# Design review: a minibinder against a gluconate 2-dehydrogenase subunit 3-like protein

The target was a gluconate 2-dehydrogenase subunit 3-like protein from Cytophagales.

Target sequence: MSQLLLITVADFLEFWPLSRNTAPELVDPYIRKAQLFDVRPLLTAEEWAGFERNLGNGSSEFPGVEFDPAEFLATPPTSGWDNPTLAALWTGFVRPLLVTEAFRRLLLWHGTHMTGNGAETFSDGSNQPISASRRAELKADVEAERNLYAGRLQAALRAYRGPQPTTTCGNSRRRPGRGSVTFHAI

Starting binder: HHHSRSRRRRRRRLRRILREAFESYSAARERWLASGPDSGSEEGREIRAAYLELQDAFLALQRALR

In silico complex, binder last:
């Protein structure tokens, strides 16, 4: 029962300096974790099911090939990937965050495994570890862009879902404007 | 009454900007695919820049629709 993976190595290559020769099997576990723990919890079940339905080929295809943003803004269709609201949400906001969260996890793993394995070379043939300074710079960049994409996704979700009363959502895990902390009954 | 016309003109402009951002992103992606996809390439940086502009255009339109 493996989860459908919504992105591939090609999606990473648009955003982060991953070798194009990276085996898909190396990245797939991190894609799955990013989907399960980092991105799906931000979405409703209906939104996630819509992405799965429209990306169910197992390979991510850009909706721009068949997507018309003028049609999205004028009269959004509601069937399949022909839902341009979901397509725009995916293309502009969810996909960048998912790629970045998966890369963040891969980078952490890379710092513990890939630099010491001489038999498994991803580098230019030198098999040298990334310097601690270079790794720290890349990690900082990844985390900064993750925060940017997460904030932008949240803004897009508010706009996509429309005006909604937030009082119900705030009751159990609320936005404590005054620090009204429920110390343990959550 | 002129608030309504002003909002309609602004929304129309923002929709055009969003469409242009999608087209720019699509064109950059096609160049990137044709050049042998590599995240460190100039084409890869172009896609990322276009992606940010696409996000900004979407959010600007959503604010204007509110």
């Amino acid at each position: 029962m493996s989860q459908l993976l919504l992105i591939t190595v090609a999606d990473f290559l648009e955003f982060w300096p991953l070798s194009r020769n990276t085996a898909p099997e190396l990245v797939d576990p991190y894609i799955r974790k990013a989907q399960l723990f980092d991105v799906r919890p931000l979405l409703t079940a209906e939104e996630w099911a819509g992405f799965e339905r429209n990306l169910g080929n197992g390979s991510s295809e850009f909706p721009g090939v068949e997507f018309d943003p003028a049609e999205f803004l004028a009269t959004p269709p509601t069937s399949g990937w022909d839902n341009p609201t979901l397509a725009a949400l995916w293309t502009g906001f969810v996909r960048p965050l998912l790629v970045t969260e998966a890369f963040r996890r891969l980078l952490l793993w890379h710092g513990t495994h890939m630099t010491g394995n001489g038999a498994e070379t991803f580098s230019d043939g030198s098999n040298q570890p990334i310097s601690a300074s270079r790794r720290a710079e890349l990690k900082a960049d990844v985390e900064a862009e993750r925060n940017l994409y997460a904030g932008r996704l949240q803004a897009a979700l508010r706009a996509y879902r429309g005006p909604q009363p937030t009082t119900t959502c705030g009751n159990s895990r609320r936005r404590p404007g005054r620090g009204s902390v429920t110390f343990h009954a959550i | 009454h002129h608030h309504s016309r002003s909002r309609r003109r602004r929304r129309r402009r923002l929709r055009r900007i969003l469409r242009e951002a999608f087209e720019s992103y699509s064109a950059a992606r096609e160049r990137w695919l044709a050049s042998g996809p590599d995240s460190g390439s100039e084409e890869g940086r172009e896609i990322r820049a276009a992606y940010l502009e696409l996000q900004d255009a979407f959010l600007a339109l959503q604010r204007a629709l509110r």

Every structure here was predicted, and every effect on binding came from a computed interface score rather than an experiment.

## Step 1: Y25E

The first change put glutamate in place of Tyr25, in the binder's first helix. The starting design had no reliable docking position, so the tyrosine's contacts were unknown. The variant was inferior by the score and was dropped. It could not be placed reliably either, leaving the result unexplained.

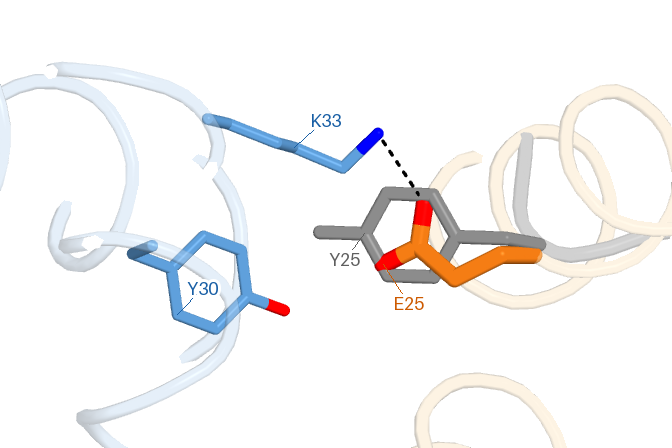
Y25E near target Tyr30 and Lys33, with the old binder laid onto the new pose; the old side chain is gray, the new one orange and target residues blue. The close-ups each come from a single predicted structure, whose polar contacts are dashed; the text counts only contacts that most of the models share.

## Step 2: F22Q+L59I

Binder Phe22 in the first helix became glutamine, and Leu59 in the second became isoleucine; neither had known contacts. By the score this pair was far superior, and it became the parent. The binder now docked, with Ile59 against target Phe93, Ala155 and Ala156, while Gln22 made no consistent contact. The branched isoleucine may have suited that hydrophobic patch, but neither change was tested alone.

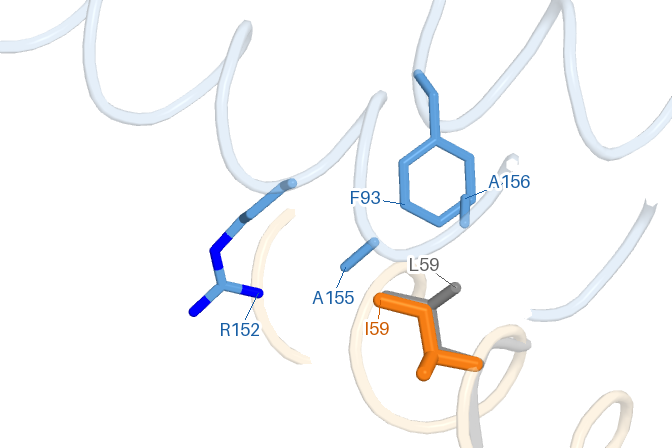
L59I beside target Phe93, Arg152, Ala155 and Ala156, with the old binder laid onto the new pose.

## Step 3: L33M+L54T

Methionine replaced first-helix Leu33, which rested on target Leu73, and threonine replaced second-helix Leu54, which lay over target Gly92. The result was far inferior by the score, so the parent stayed. No dependable pose remained. Threonine is shorter, more polar and less favorable in a helix, making it a plausible cause, though the two effects were not separated.

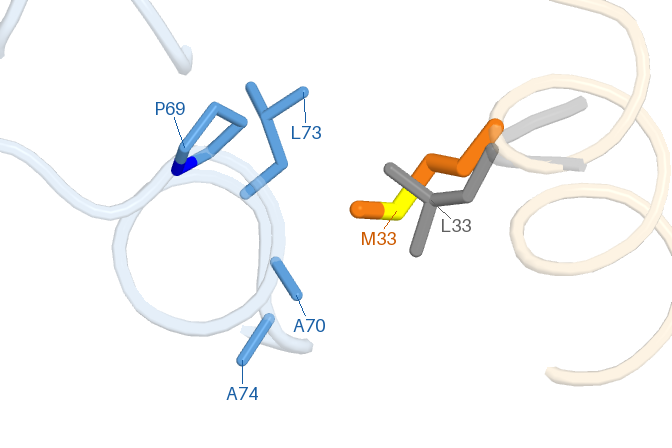
L33M near target Pro69, Ala70, Leu73 and Ala74, with the variant laid onto the parent's pose.

## Step 4: Y25R+W32F

In the binder's first helix, Tyr25, hydrogen-bonded to target Glu14, became arginine, and Trp32, packed against target Leu13 and Glu14, became phenylalanine. The score rated the variant far inferior, and it was discarded. Its docking became uncertain. Arginine might have been repelled by nearby target Arg95, or the smaller ring might have covered too little surface.

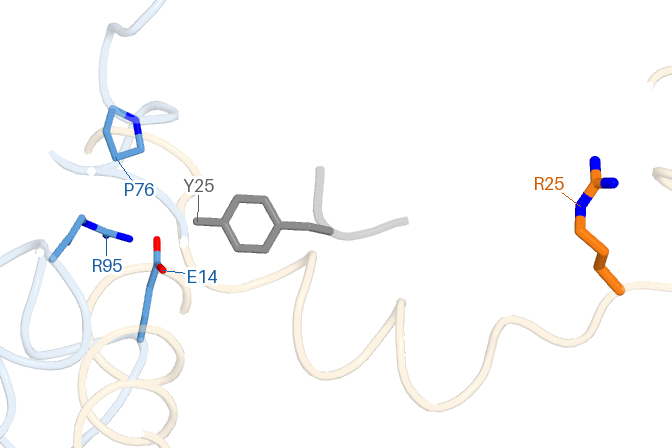
Y25R near target Glu14, Pro76 and Arg95, with the variant laid onto the parent's pose.

## Step 5: D56E

Asp56, on the binder's second helix, formed a salt bridge with target Arg152 and was lengthened to glutamate. This proved far inferior by the score, and aspartate was retained. The binder no longer had a well-defined placement. Since the charge was unchanged, the salt bridge probably depended on side-chain length and geometry.

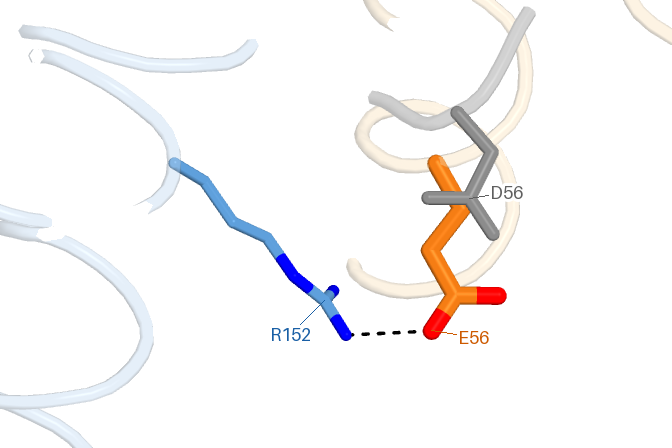
D56E beside target Arg152.

## Step 6: L18F

Phenylalanine replaced binder Leu18, a first-helix residue with no persistent target contact. The variant was superior by the score and took over as parent. Phe18 reached target Ala88, and binder Arg63 gained a contact with target Ala159. The larger ring likely extended the hydrophobic interface across a gap that leucine could not span.

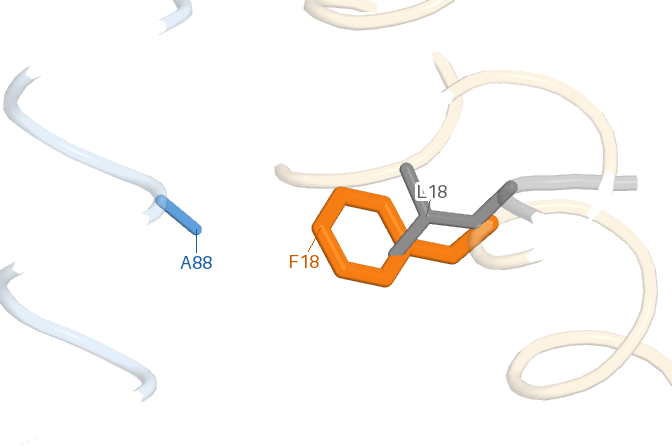
L18F beside target Ala88.

## Step 7: Y51K+Q62R

Two second-helix residues became basic: Tyr51 to lysine and Gln62 to arginine. The tyrosine had hydrogen-bonded to target Glu14 and Arg95 and packed against Phe15, Gly92 and Pro96; the glutamine had leaned on target Ala159 and Tyr160. Far inferior by the score, the pair was rejected. No trustworthy complex emerged. Burying lysine among nonpolar residues, close to target Arg95, was a likely cost, although Arg62 may have contributed.

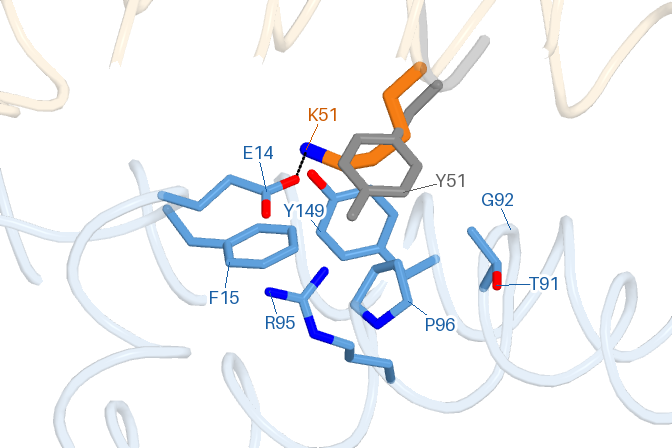
Y51K among target Glu14, Phe15, Thr91, Gly92, Arg95, Pro96 and Tyr149.

## Step 8: L33E

Binder Leu33, still touching target Leu73, was changed to glutamate. The design came out inferior by the score and was not kept. Glu33 found no regular partner, and the salt bridge from binder Arg48 to target Glu145 disappeared. A carboxylate presumably made a poor neighbor for the target's nonpolar leucine.

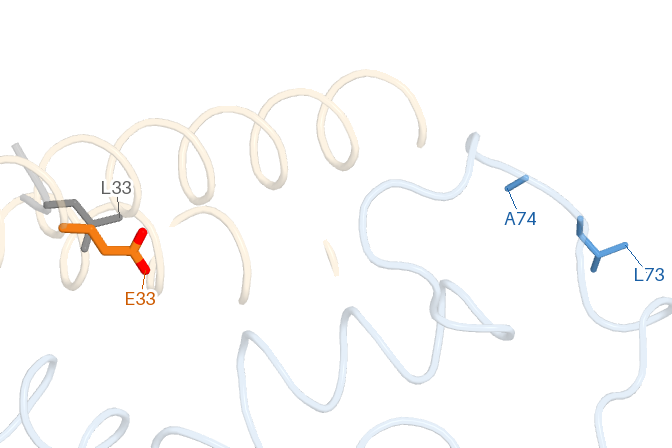
L33E near target Leu73 and Ala74.

## Step 9: L54A

In this parent, binder Leu54 only grazed target Thr91 and Gly92. Trimming it to alanine gave a design far inferior by the score, and the parent stood. The binder lost its settled pose. Because alanine favors helices, the loss suggested that bulk mattered here despite the light contact.

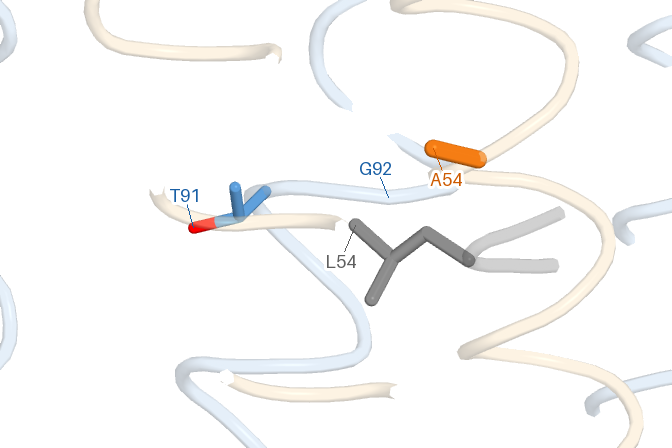
L54A near target Thr91 and Gly92, with the variant laid onto the parent's pose.

## Step 10: L54Y

The same Leu54, lightly touching target Thr91 and Gly92, next became tyrosine. The score judged this superior, and it was carried forward. Tyr54 packed against target Ala88, Thr91 and Gly92. Elsewhere, binder Arg29 gained a hydrogen bond to the backbone of target Ala74 and contact with Pro76, and binder Arg66 bonded to the backbone of target Arg158, while binder Arg48 lost its salt bridge to target Glu145. The small side chains on this target helix probably left a flat surface suited to a ring, consistent with the losses in designs carrying alanine or threonine here.

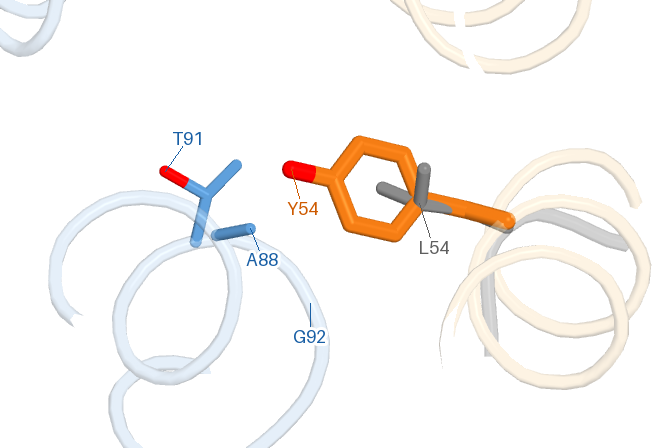
L54Y beside target Ala88, Thr91 and Gly92.

## Step 11: Q55H

Histidine replaced second-helix Gln55, which hydrogen-bonded to the target's Gly92 backbone and Arg152 and packed against Phe93 and Arg152. By the score the variant was far inferior, so glutamine remained. The complex could no longer be modelled with confidence. A rigid ring probably could not reproduce the amide's reach as both hydrogen-bond donor and acceptor.

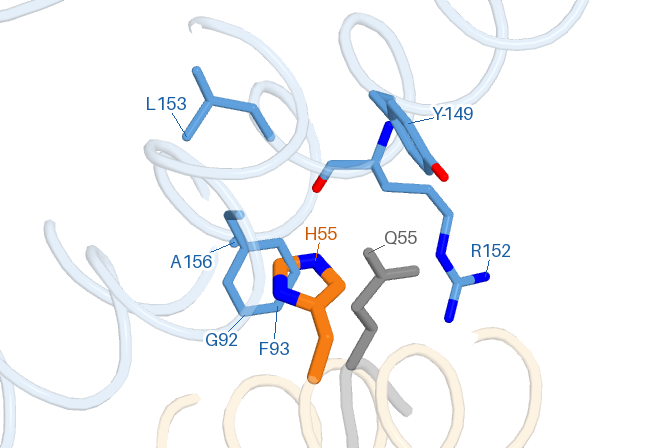
Q55H among target Gly92, Phe93, Tyr149, Arg152, Leu153 and Ala156, with the variant laid onto the parent's pose.

## Step 12: L52Y

Binder Leu52, in the second helix, accepted a hydrogen bond from target Arg152 through its backbone. Changing it to tyrosine was far inferior by the score, and the change was dropped. No clear docking position survived. A backbone bond alone did not explain this; the larger ring may have crowded target Leu148, Tyr149 or Arg152.

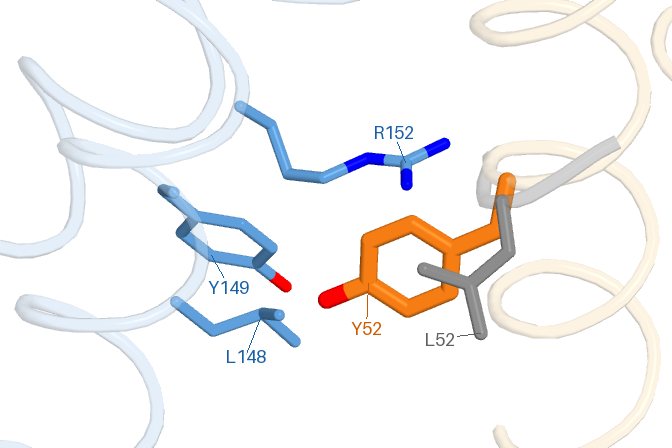
L52Y near target Leu148, Tyr149 and Arg152, with the variant laid onto the parent's pose.

## Step 13: L33R

Arginine took the place of binder Leu33, against target Leu73. The two designs were about level by the score, and the parent was kept. Arg33 touched target Ala70 and Leu73. Binder Arg29 moved from target Ala74 and Pro76 to Glu14, binder Arg48 bonded to the backbone of target Phe15, and binder Arg66 lost its bond to target Arg158. Arginine's long aliphatic stem apparently substituted for leucine where the shorter glutamate had not.

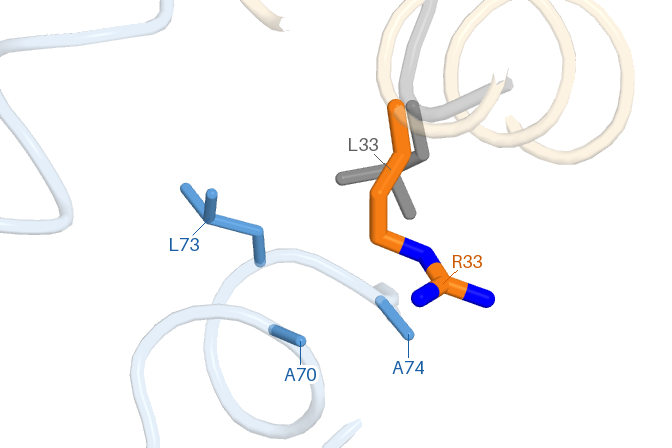
L33R near target Ala70, Leu73 and Ala74.

## Step 14: D56P

Binder Asp56, the salt-bridge partner of target Arg152, became proline. The outcome was far inferior by the score, leaving the parent in place. The binder's placement turned unreliable. Proline removed the charge and probably distorted the second helix as well.

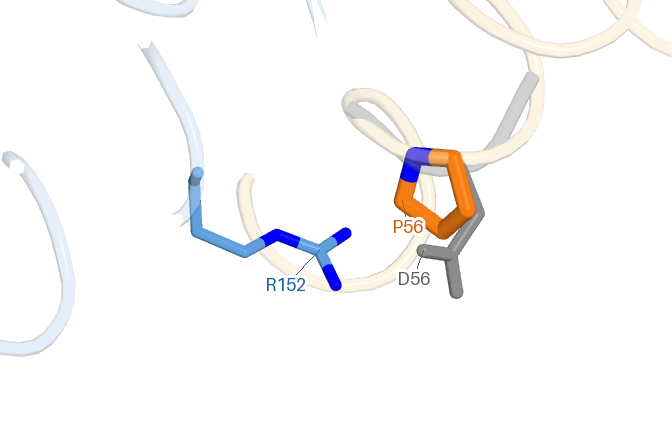
D56P near target Arg152, with the variant laid onto the parent's pose.

## Step 15: Y51L+Q62M

Leucine replaced binder Tyr51, which bonded to target Glu14 and Arg95 and lay against Phe15, Gly92 and Pro96. Methionine replaced binder Gln62, which touched target Ala159 and Tyr160. Together they were superior by the score and were adopted.

Leu51 gave up the hydrogen bonds but kept the packing and added target Tyr149, while Met62 added target Pro69. Binder Phe18 also reached Pro69, and binder Tyr25 and Arg29 met target Phe62, with Arg29 leaving target Ala74 and Pro76. Broader nonpolar packing may have outweighed the lost bonds, though neither change could be credited alone.

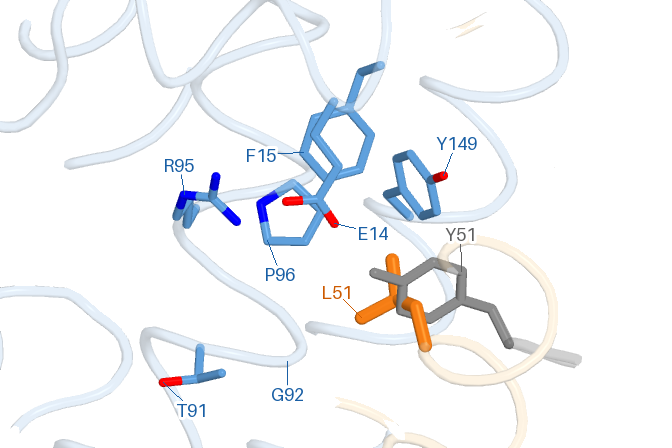
Y51L among target Glu14, Phe15, Thr91, Gly92, Arg95, Pro96 and Tyr149.

## The final design

The best design came from step 15 and carried L18F+F22Q+Y51L+L54Y+L59I+Q62M. It was far superior to the start by the score, with a confidently predicted interface.

Final binder: HHHSRSRRRRRRRLRRIFREAQESYSAARERWLASGPDSGSEEGREIRAALLEYQDAFIALMRALR

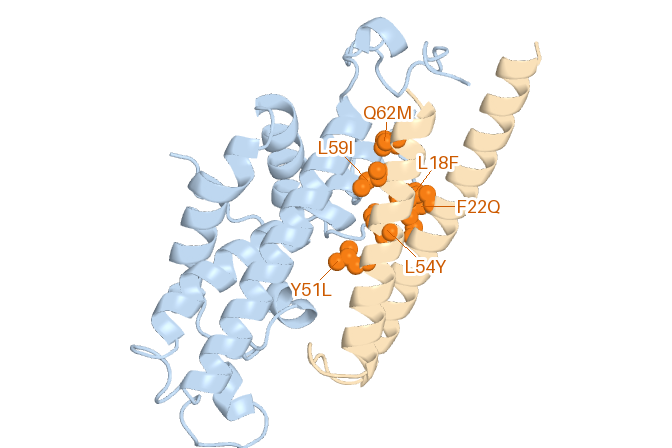
The final complex, with the target pale blue, the binder pale orange and side chains that differ from the start as orange spheres.

## What this target wants from a binder

The predictions favored a largely hydrophobic face on the binder's second helix. Leu51 sat by target Phe15 and Pro96, aromatic Tyr54 over target Ala88 and Gly92, Phe58 and Ile59 around target Phe93 and Ala156, and Met62 by target Pro69 and Tyr160. Beside this face, they favored precisely sized polar partners for target Arg152: binder Gln55 and Asp56.

On the first helix, the favored design had a ring at position 18, with Tyr25, Arg29 and Trp32 gathered around target Glu14. Position 33 accepted leucine or arginine.

The predictions disfavored glutamate at binder position 33, tyrosine at 52, a small residue at 54, histidine at 55, and glutamate or proline at 56. Charged residues at 25, 51 and 62 also appeared only in inferior designs, though mostly within paired changes.